# A minibinder for a cyclic nucleotide-binding domain-containing protein

Our target is a cyclic nucleotide-binding domain-containing protein from Bacteroidota.

Target sequence: MSTQKPRGKNSDSFNFYPIAANIPYLITGLASRELTLSLAFVDTMSGIQLLTDPLYRPLISNIRELVTIEETDLSEFLRSFEVVRLGKKQILLEKGERSHHMRFVSDGCLRAFYMDEKGSEYTIQFGISGWWVNDLYSYLSNTPAMDTIQAILPSVVLQIHRDALESHFDGLPPIERFFRLKMQSAYVALQKRTLRSMSEPLEQRYARFIRTYRDIEQRVPQYMIASYLGSTPEHLSKVRKTLFHK

Starting binder: MSFDFSDYDSKDEAFEAFMEFVLENGLDELEDAIDALEDFLDSDDDPQLFFRFQYLLVLKFFLQGREDPEERERFLRRLHELRERIEERIRERS

Computed backbone of the complex, before any changes:
């Protein structure tokens, strides 16, 4: 059972949480129905508090940019997420594990990368606050992961288990629509990146990367960026020197 | 196999048509199709190309809303075979 305490420490916040003070009476001999109602009320109040939780704000914005969803429905959905805190270099998903979650970056920076049998790394995606970072191959096919997902910086990830996510699709059609639109965007973005890596010079691809991901460029090792752009560290170094006047 | 990249005015159109051709005709001829794709895009021995192609193929398959479980199983089995061929090919070139 997951219980969330009310946010805020001031007396105004506590004044809006009266049912918690009554839980002992419901336990000490009252019918189990009254205990069940008290626990359902606490669950509802904890979900509503997530609507103002700074950790969930990027996810809420991400959802509301694409779909219209009522606050009570959104709060119900948000309760299905877990908060995962990662240190630098910590592995969230390792190649060969099955990926049972959809994962959203609340804060920090992750990467997804493929590692071949010789240990060479091929960076597929970066993800910063506001981005979904997943092994969709593993998730969609229910097979072992092809990718490793790793925090490059200390990060906070919100993740939702497949069973919980799919249990919402019938009752919350906007959530099913939201994820379909996100998968469409992922396809288009990956297609464009793939074609550009084959047809545009590195200079243009890197300039686009800087415009989109300046914070990533300054925080991650250059070899990961080169891998992401389909280039070598040596070639990227030359391009960076030219682009930054040196 | 008879996919011709020169039938298309842009790389975007050619690539989308190629993806659809592979999905409709199955993966049995995929090694030859990958060779043709590499020649067309002037990109050789790039493991990221093959990896991205697989990922795009999976995404496109599921985005088409194919709900038949048997069709999904056949697709995933063949995709696994493709991956093994690609890894062998990368091994032979390095």
């Amino acid at each position: 059972m997951s219980t969330q305490k009310p946010r805020g420490k001031n007396s105004d916040s506590f004044n809006f949480y009266p049912i918690a003070a009554n839980i002992p009476y419901l336990i000490t001999g009252l019918a189990s129905r009254e205990l069940t109602l008290s626990l359902a009320f606490v669950d509802t109040m904890s979900g509503i508090q997530l609507l103002t939780d700074p950790l969930y704000r990027p996810l809420i914005s991400n959802i509301r940019e694409l779909v219209t969803i009522e606050e009570t429905d959104l709060s119900e959905f948000l309760r299905s997420f877990e908060v995962v805190r990662l240190g630098k270099k910590q592995i969230l998903l390792e190649k060969g594990e099955r990926s049972h979650h959809m994962r959203f970056v609340s804060d920090g920076c992750l990467r997804a990368f493929y590692m071949d049998e010789k240990g060479s790394e091929y960076t597929i995606q970066f993800g910063i606050s506001g981005w979904w970072v997943n092994d969709l191959y593993s998730y969609l096919s229910n097979t072992p992961a092809m990718d490793t997902i790793q925090a490059i910086l200390p990060s906070v990830v919100l993740q939702i288990h497949r069973d919980a996510l799919e249990s919402h699709f019938d009752g919350l059609p906007p959530i099913e629509r939201f994820f379909r639109l996100k998968m469409q965007s992922a396809y288009v973005a990956l297609q464009k990146r793939t074609l550009r890596s084959m047809s545009e010079p590195l200079e243009q691809r890197y300039a686009r990367f800087i415009r989109t991901y300046r914070d990533i460029e300054q925080r991650v090792p250059q070899y990961m960026i080169a891998s992401y752009l389909g280039s070598t560290p040596e070639h990227l170094s030359k391009v960076r020197k030219t682009l930054f006047h040196k | 196999m008879s996919f011709d990249f020169s039938d298309y005015d842009s790389k975007d159109e050619a690539f989308e048509a190629f993806m659809e051709f592979v999905l409709e005709n199955g993966l049995d001829e995929l090694e030859d199709a990958i060779d043709a794709l590499e020649d067309f895009l002037d990109s050789d021995d790039d493991p990221q190309l093959f990896f991205r192609f697989q990922y795009l193929l999976v995404l496109k398959f599921f985005l088409q809303g194919r709900e038949d479980p048997e069709e999904r199983e056949r697709f995933l089995r063949r995709l696994h075979e493709l991956r093994e061929r690609i890894e062998e090919r990368i091994r032979e070139r390095s």

Every structure and binding outcome we discuss is a computer prediction, with nothing measured.

## The target's helix from M183 to S199

Following three binder mutations, D to L at position 12, L to E at position 23 and R to Q at position 52, the target is predicted to be bound better than by the starting design. L12 keeps target L195 and reaches S199, while E23 hydrogen-bonds to target Y187 where leucine had no lasting partner. Q52 removes a positive charge near target R193 and hydrogen-bonds to T194 in place of S197. Less repulsion and the bond to Y187 may both help, but we cannot divide the credit. This candidate becomes the template, the best design so far, on which we build.

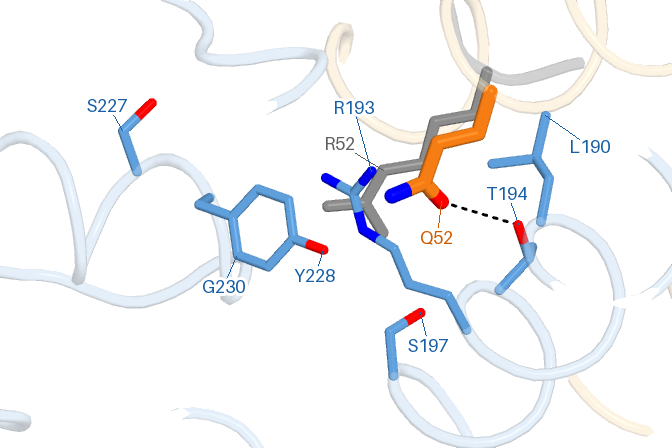
R to Q at position 52, with the old side chain gray, the new one orange and target residues, including R193, T194 and S197, blue. Here and below, any dashes link polar atoms that lie close in one sampled model; some don't hold up in repeat predictions, and the text doesn't count them.

Now the change is Q to L at position 52 with L to F at position 59, and the predicted hold is looser. L52 still touches target L190 and T194 but loses the hydrogen bond. F59 adds target M183 and L190 to its neighbors, so more contact need not mean a better fit. The lost bond or the bulkier ring could be responsible, and the template stays.

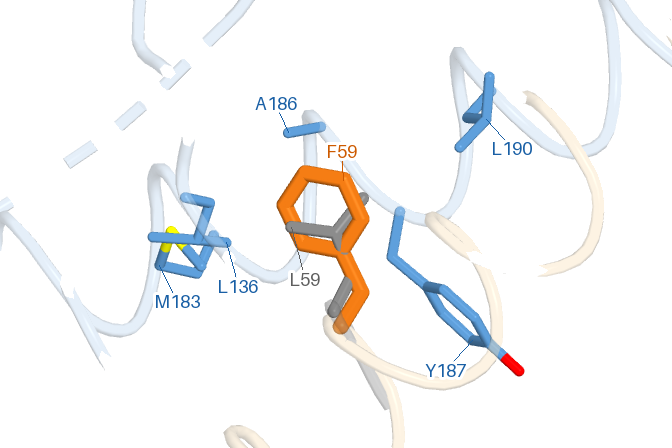
L to F at position 59, among target L136, M183, A186, Y187 and L190.

In the presence of P to V at position 47 and F to Q at position 62, modelled binding appears greatly diminished. In the template, P47 rests on target Y122 and F62 on target L140 and M183. Polar glutamine may suit that greasy patch poorly, but this candidate cannot be placed reliably on the target. We keep neither mutation.

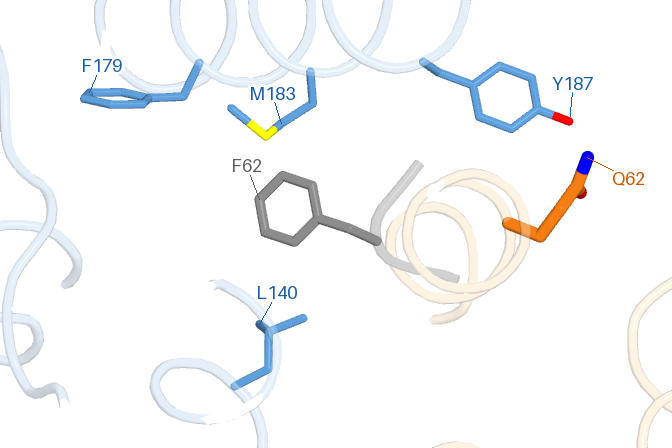
F to Q at position 62, with the variant laid onto the earlier pose beside target L140, F179 and M183.

Should the binder carry E to L at position 16 and K to V at position 60, its affinity is expected to fall. Position 16 still meets target L195, and position 60 still meets target Y187, so the contacts offer no explanation. Valine's poor fit to helices is one possibility. The template stands.

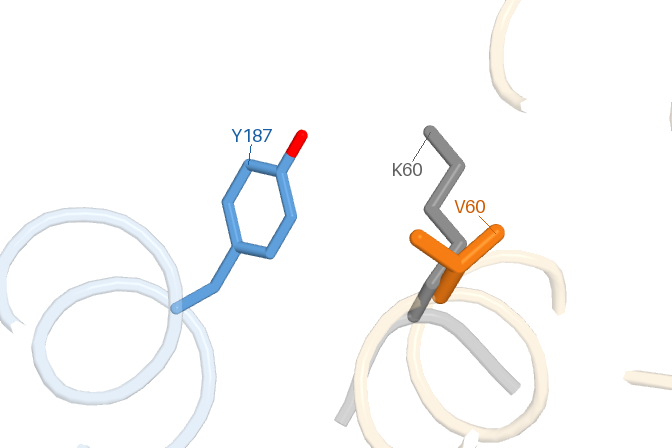
K to V at position 60, beside target Y187.

## The target's strands around Y114, and Y187

In the candidate with E to F at position 23 and I to K at position 90, the predicted interaction is greatly weakened. No dependable arrangement emerges, so we reason from the template, which we keep. Phenylalanine cannot supply E23's hydrogen bond to target Y187, and lysine puts a charge where I90 lies against target Y114 and D116. Either could be costly.

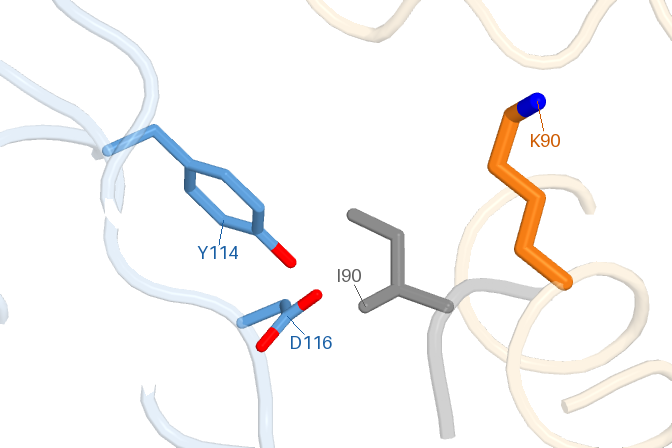
I to K at position 90, with target Y114 and D116.

Following L to A at position 12 and F to V at position 51, we expect the target to be bound better than by the template. A12 only grazes target L195, M198 and S199, while binder K11 now reaches M198. V51 keeps target M146 but gives up the ring's contacts with Y114 and Y122. Perhaps smaller side chains let the helices settle more comfortably, though the contacts alone do not explain the gain. Both mutations enter the template.

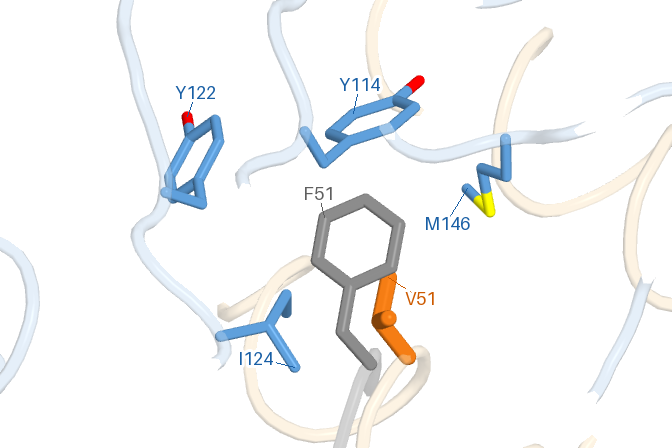
F to V at position 51, near target Y114, Y122, I124 and M146.

Our next change is E to K at position 23 with E to I at position 87, and the computed hold is far looser. K23 loses the hydrogen bond to target Y187. E87 only brushed target K95, Y114 and M146, and I87 finds no regular partner. The lost bond is a natural suspect, although removing a negative charge near target K95 could also matter. We leave the template alone.

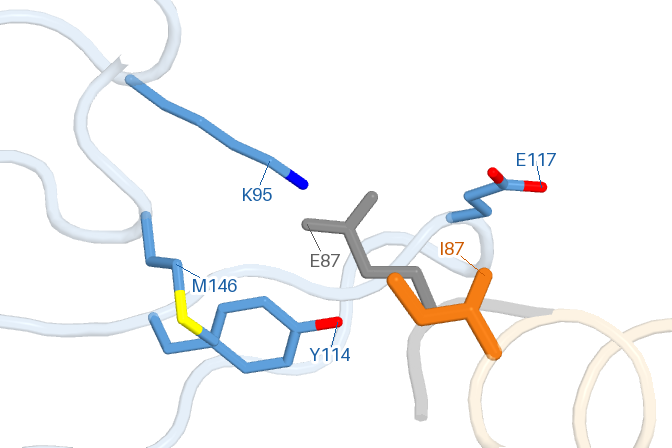
E to I at position 87, near target K95, Y114 and M146.

## Around target Y137 and Y187

With Y to M at position 55 and K to R at position 60 present, predicted binding appears enhanced. Y55 lay against target Y137 and hydrogen-bonded to D135 and D147. M55 gives up those bonds but touches target L136, Y137 and L190, suggesting that a flexible, nonpolar chain suits this spot. R60 leans on target Y187 as lysine did. We cannot separate the two effects, and both mutations join the template.

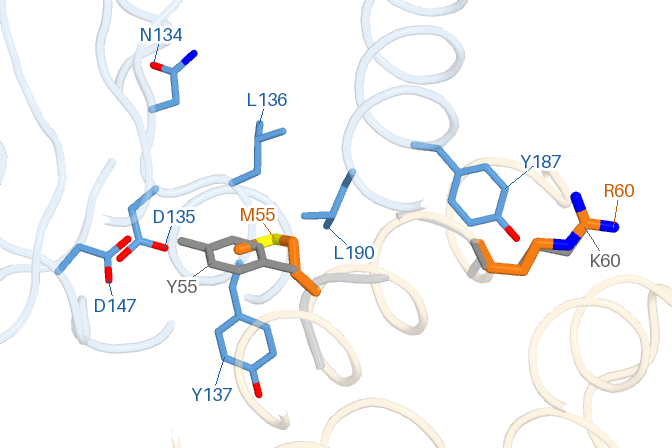
Y to M at position 55 and K to R at position 60, with target residues including L136, Y137, Y187 and L190.

Should the binder carry K to F at position 11 and E to L at position 23, its predicted affinity drops sharply. In the template, K11 touches target M198 and E23 bonds to target Y187, but the candidate's placement is too uncertain to compare. Leucine cannot make that bond, though the starting design formed a modelled interface with L23, so F11 may share the blame. Neither is kept.

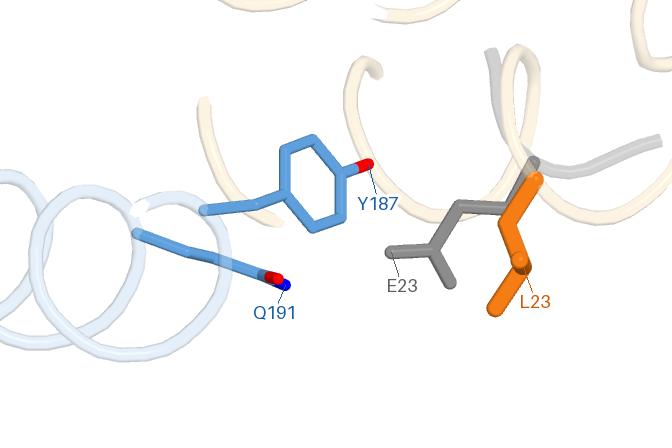
E to L at position 23, with the variant laid onto the earlier pose beside target Y187 and Q191.

## Target L195, D116 and the surface between

In the candidate with E to M at position 16 and I to H at position 90, the modelled interaction is weakened. M16 stays against target L195. H90 leaves target Y114 and D116 and makes a backbone hydrogen bond to K118, which may be a poor exchange for isoleucine's packing. The template remains.

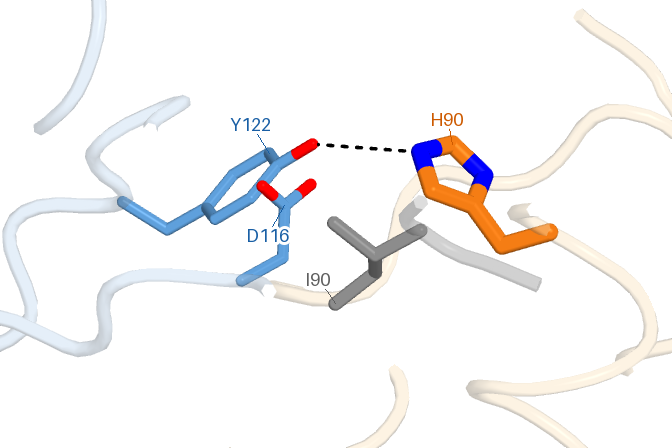
I to H at position 90, with the old binder laid onto the new pose near target D116 and Y122.

Following E to V at position 16 and M to L at position 55, the target is predicted to be bound worse than by the template. V16 still touches target L195, while L55 keeps target L136 and L190 but loses Y137. Branched leucine may lack methionine's reach, although losing E16 could matter too. We carry neither forward.

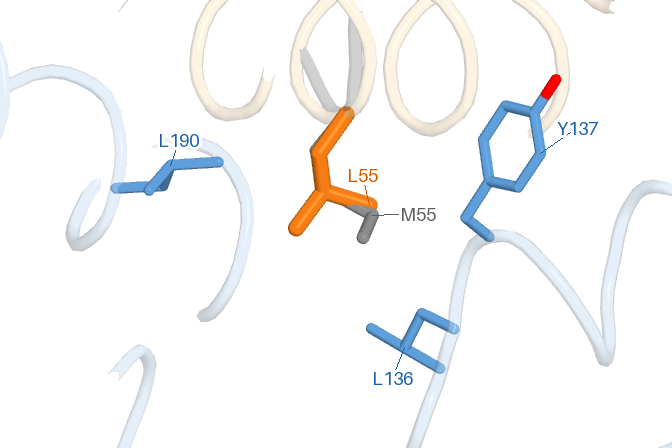
M to L at position 55, among target L136, Y137 and L190.

Here the change is L to Y at position 56, L to F at position 79 and I to N at position 90, and the predicted hold is much looser. We have no trustworthy complex to inspect. Aromatic rings might crowd the places where L56 meets target Y187, L190 and Q191 and where L79 meets target Y137. Asparagine also offers target Y114 less nonpolar surface than I90 does. The template is unchanged.

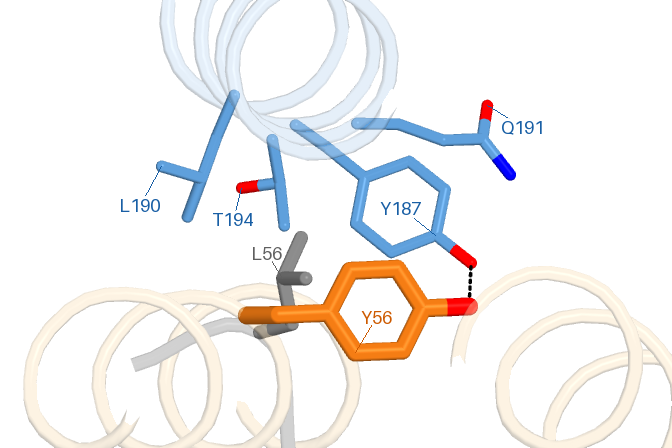
L to Y at position 56, near target Y187, L190, Q191 and T194.

## Target M198 and the K118 loop

In the presence of F to R at position 15, L to F at position 49 and I to S at position 90, computed binding appears severely diminished. The template's F15 spreads across target Q191, T194, L195 and M198, and its L49 also meets M198. Charge or extra bulk could disturb this cluster, and serine may be too small to replace I90 against target Y114. Without a reliable placement these remain guesses, and we keep the template.

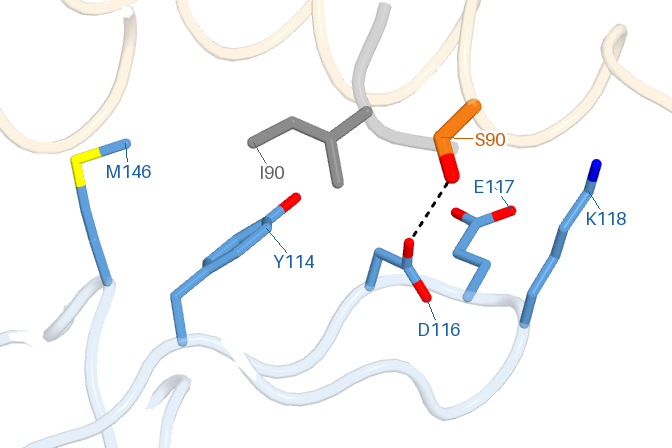
I to S at position 90, with target residues including Y114, D116 and K118.

Should the binder carry L to V at position 79 and S to H at position 94, its affinity is expected to hold about steady. V79 still reaches target Y137. H94 preserves the packing and backbone hydrogen bond with target K118, a bond that may depend little on the side chain. With no clear gain, the template keeps L79 and S94.

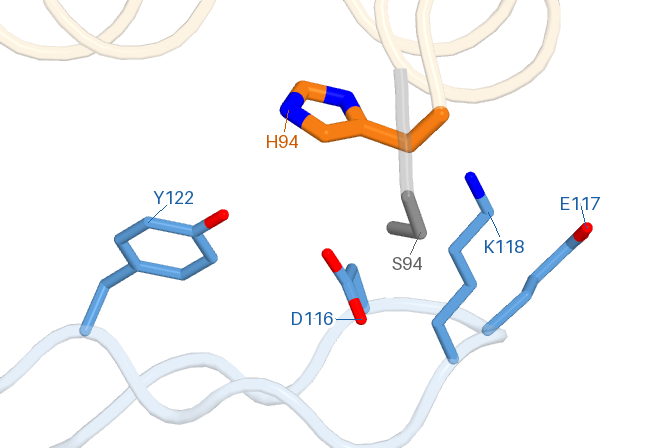
S to H at position 94, near target D116, E117, K118 and Y122.

## Along the target's helix at Q191 and Q184

In the candidate with F to Q at position 15 and M to V at position 55, the predicted interaction is much weaker. Its geometry is uncertain, but glutamine lacks the broad nonpolar face that F15 offers target L195 and M198. Valine is probably too short to span target L136, Y137 and L190 as M55 does. We set both aside.

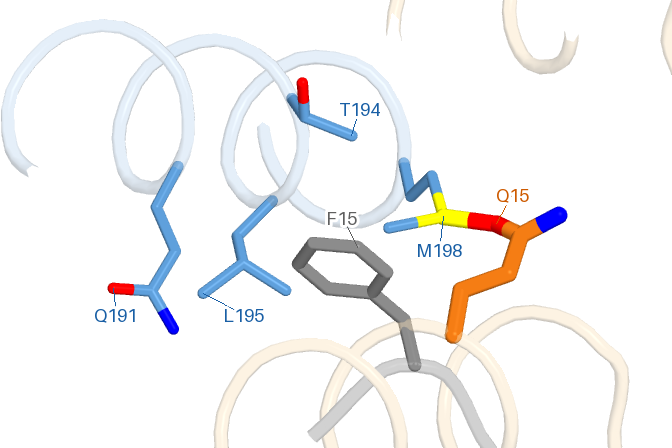
F to Q at position 15, beside target Q191, T194, L195 and M198.

Following Q to Y at position 54 and L to F at position 63, we expect the target to be bound far worse than by the template. Y54 touches target Y137 as glutamine did. F63 keeps target Q184 but loses M183 and Y187, and binder E23 no longer hydrogen-bonds to Y187. One or both rings may push the binder out of position, and neither is kept.

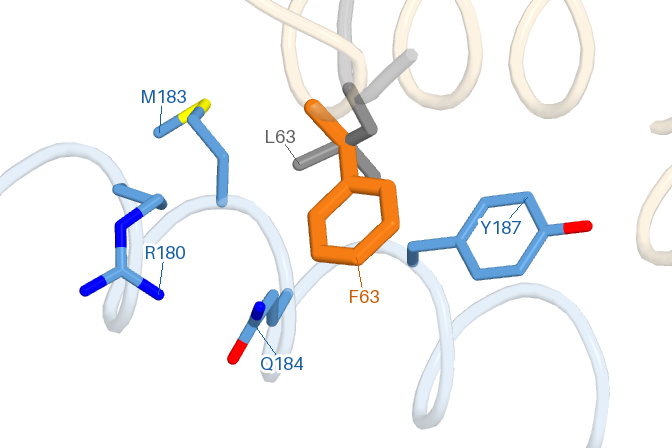
L to F at position 63, near target R180, M183, Q184 and Y187.

## The whole interface

Our best design is the template carrying A12, E23, V51, Q52, M55 and R60, and it is predicted to bind far better than the start.

Final binder: MSFDFSDYDSKAEAFEAFMEFVEENGLDELEDAIDALEDFLDSDDDPQLFVQFQMLLVLRFFLQGREDPEERERFLRRLHELRERIEERIRERS

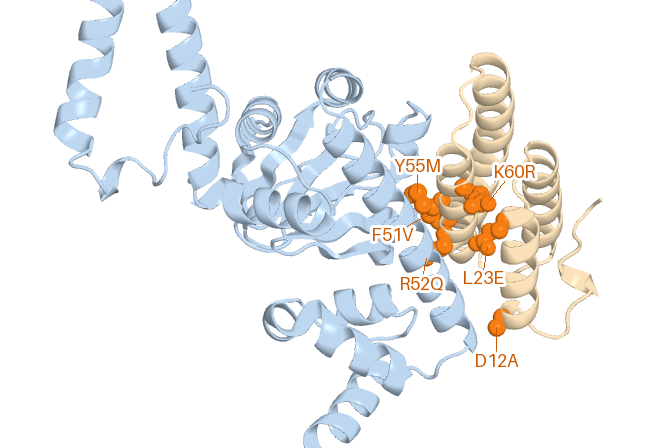
The final complex, with the target pale blue, the binder pale orange and side chains that differ from the start as orange spheres.

So what does this target want? Because mutations always come in groups here, each preference is an inference. The predictions favor a largely nonpolar face against the target's helix from M183 to M198, built from binder F15, M19, L49, L56, L59 and L63. Beside it, they favor flexible M55 spanning target L136, Y137 and L190, with binder V58 and F62 covering target L140. Near target Y114, they favor compact V51 and nonpolar I90.

Among the binder's polar residues, they favor E23 as a hydrogen-bond acceptor for target Y187, long R60 against the same ring, and neutral Q52 near target R193. They also lean toward keeping E16, for reasons the contacts do not reveal.

What they disfavor is replacing binder E23, putting polar or charged residues at 15, 62 or 90, shortening M55, or adding aromatic bulk at 56, 59 or 63. In these predictions, a side chain that fits its site counts for more than one that simply touches more of the target.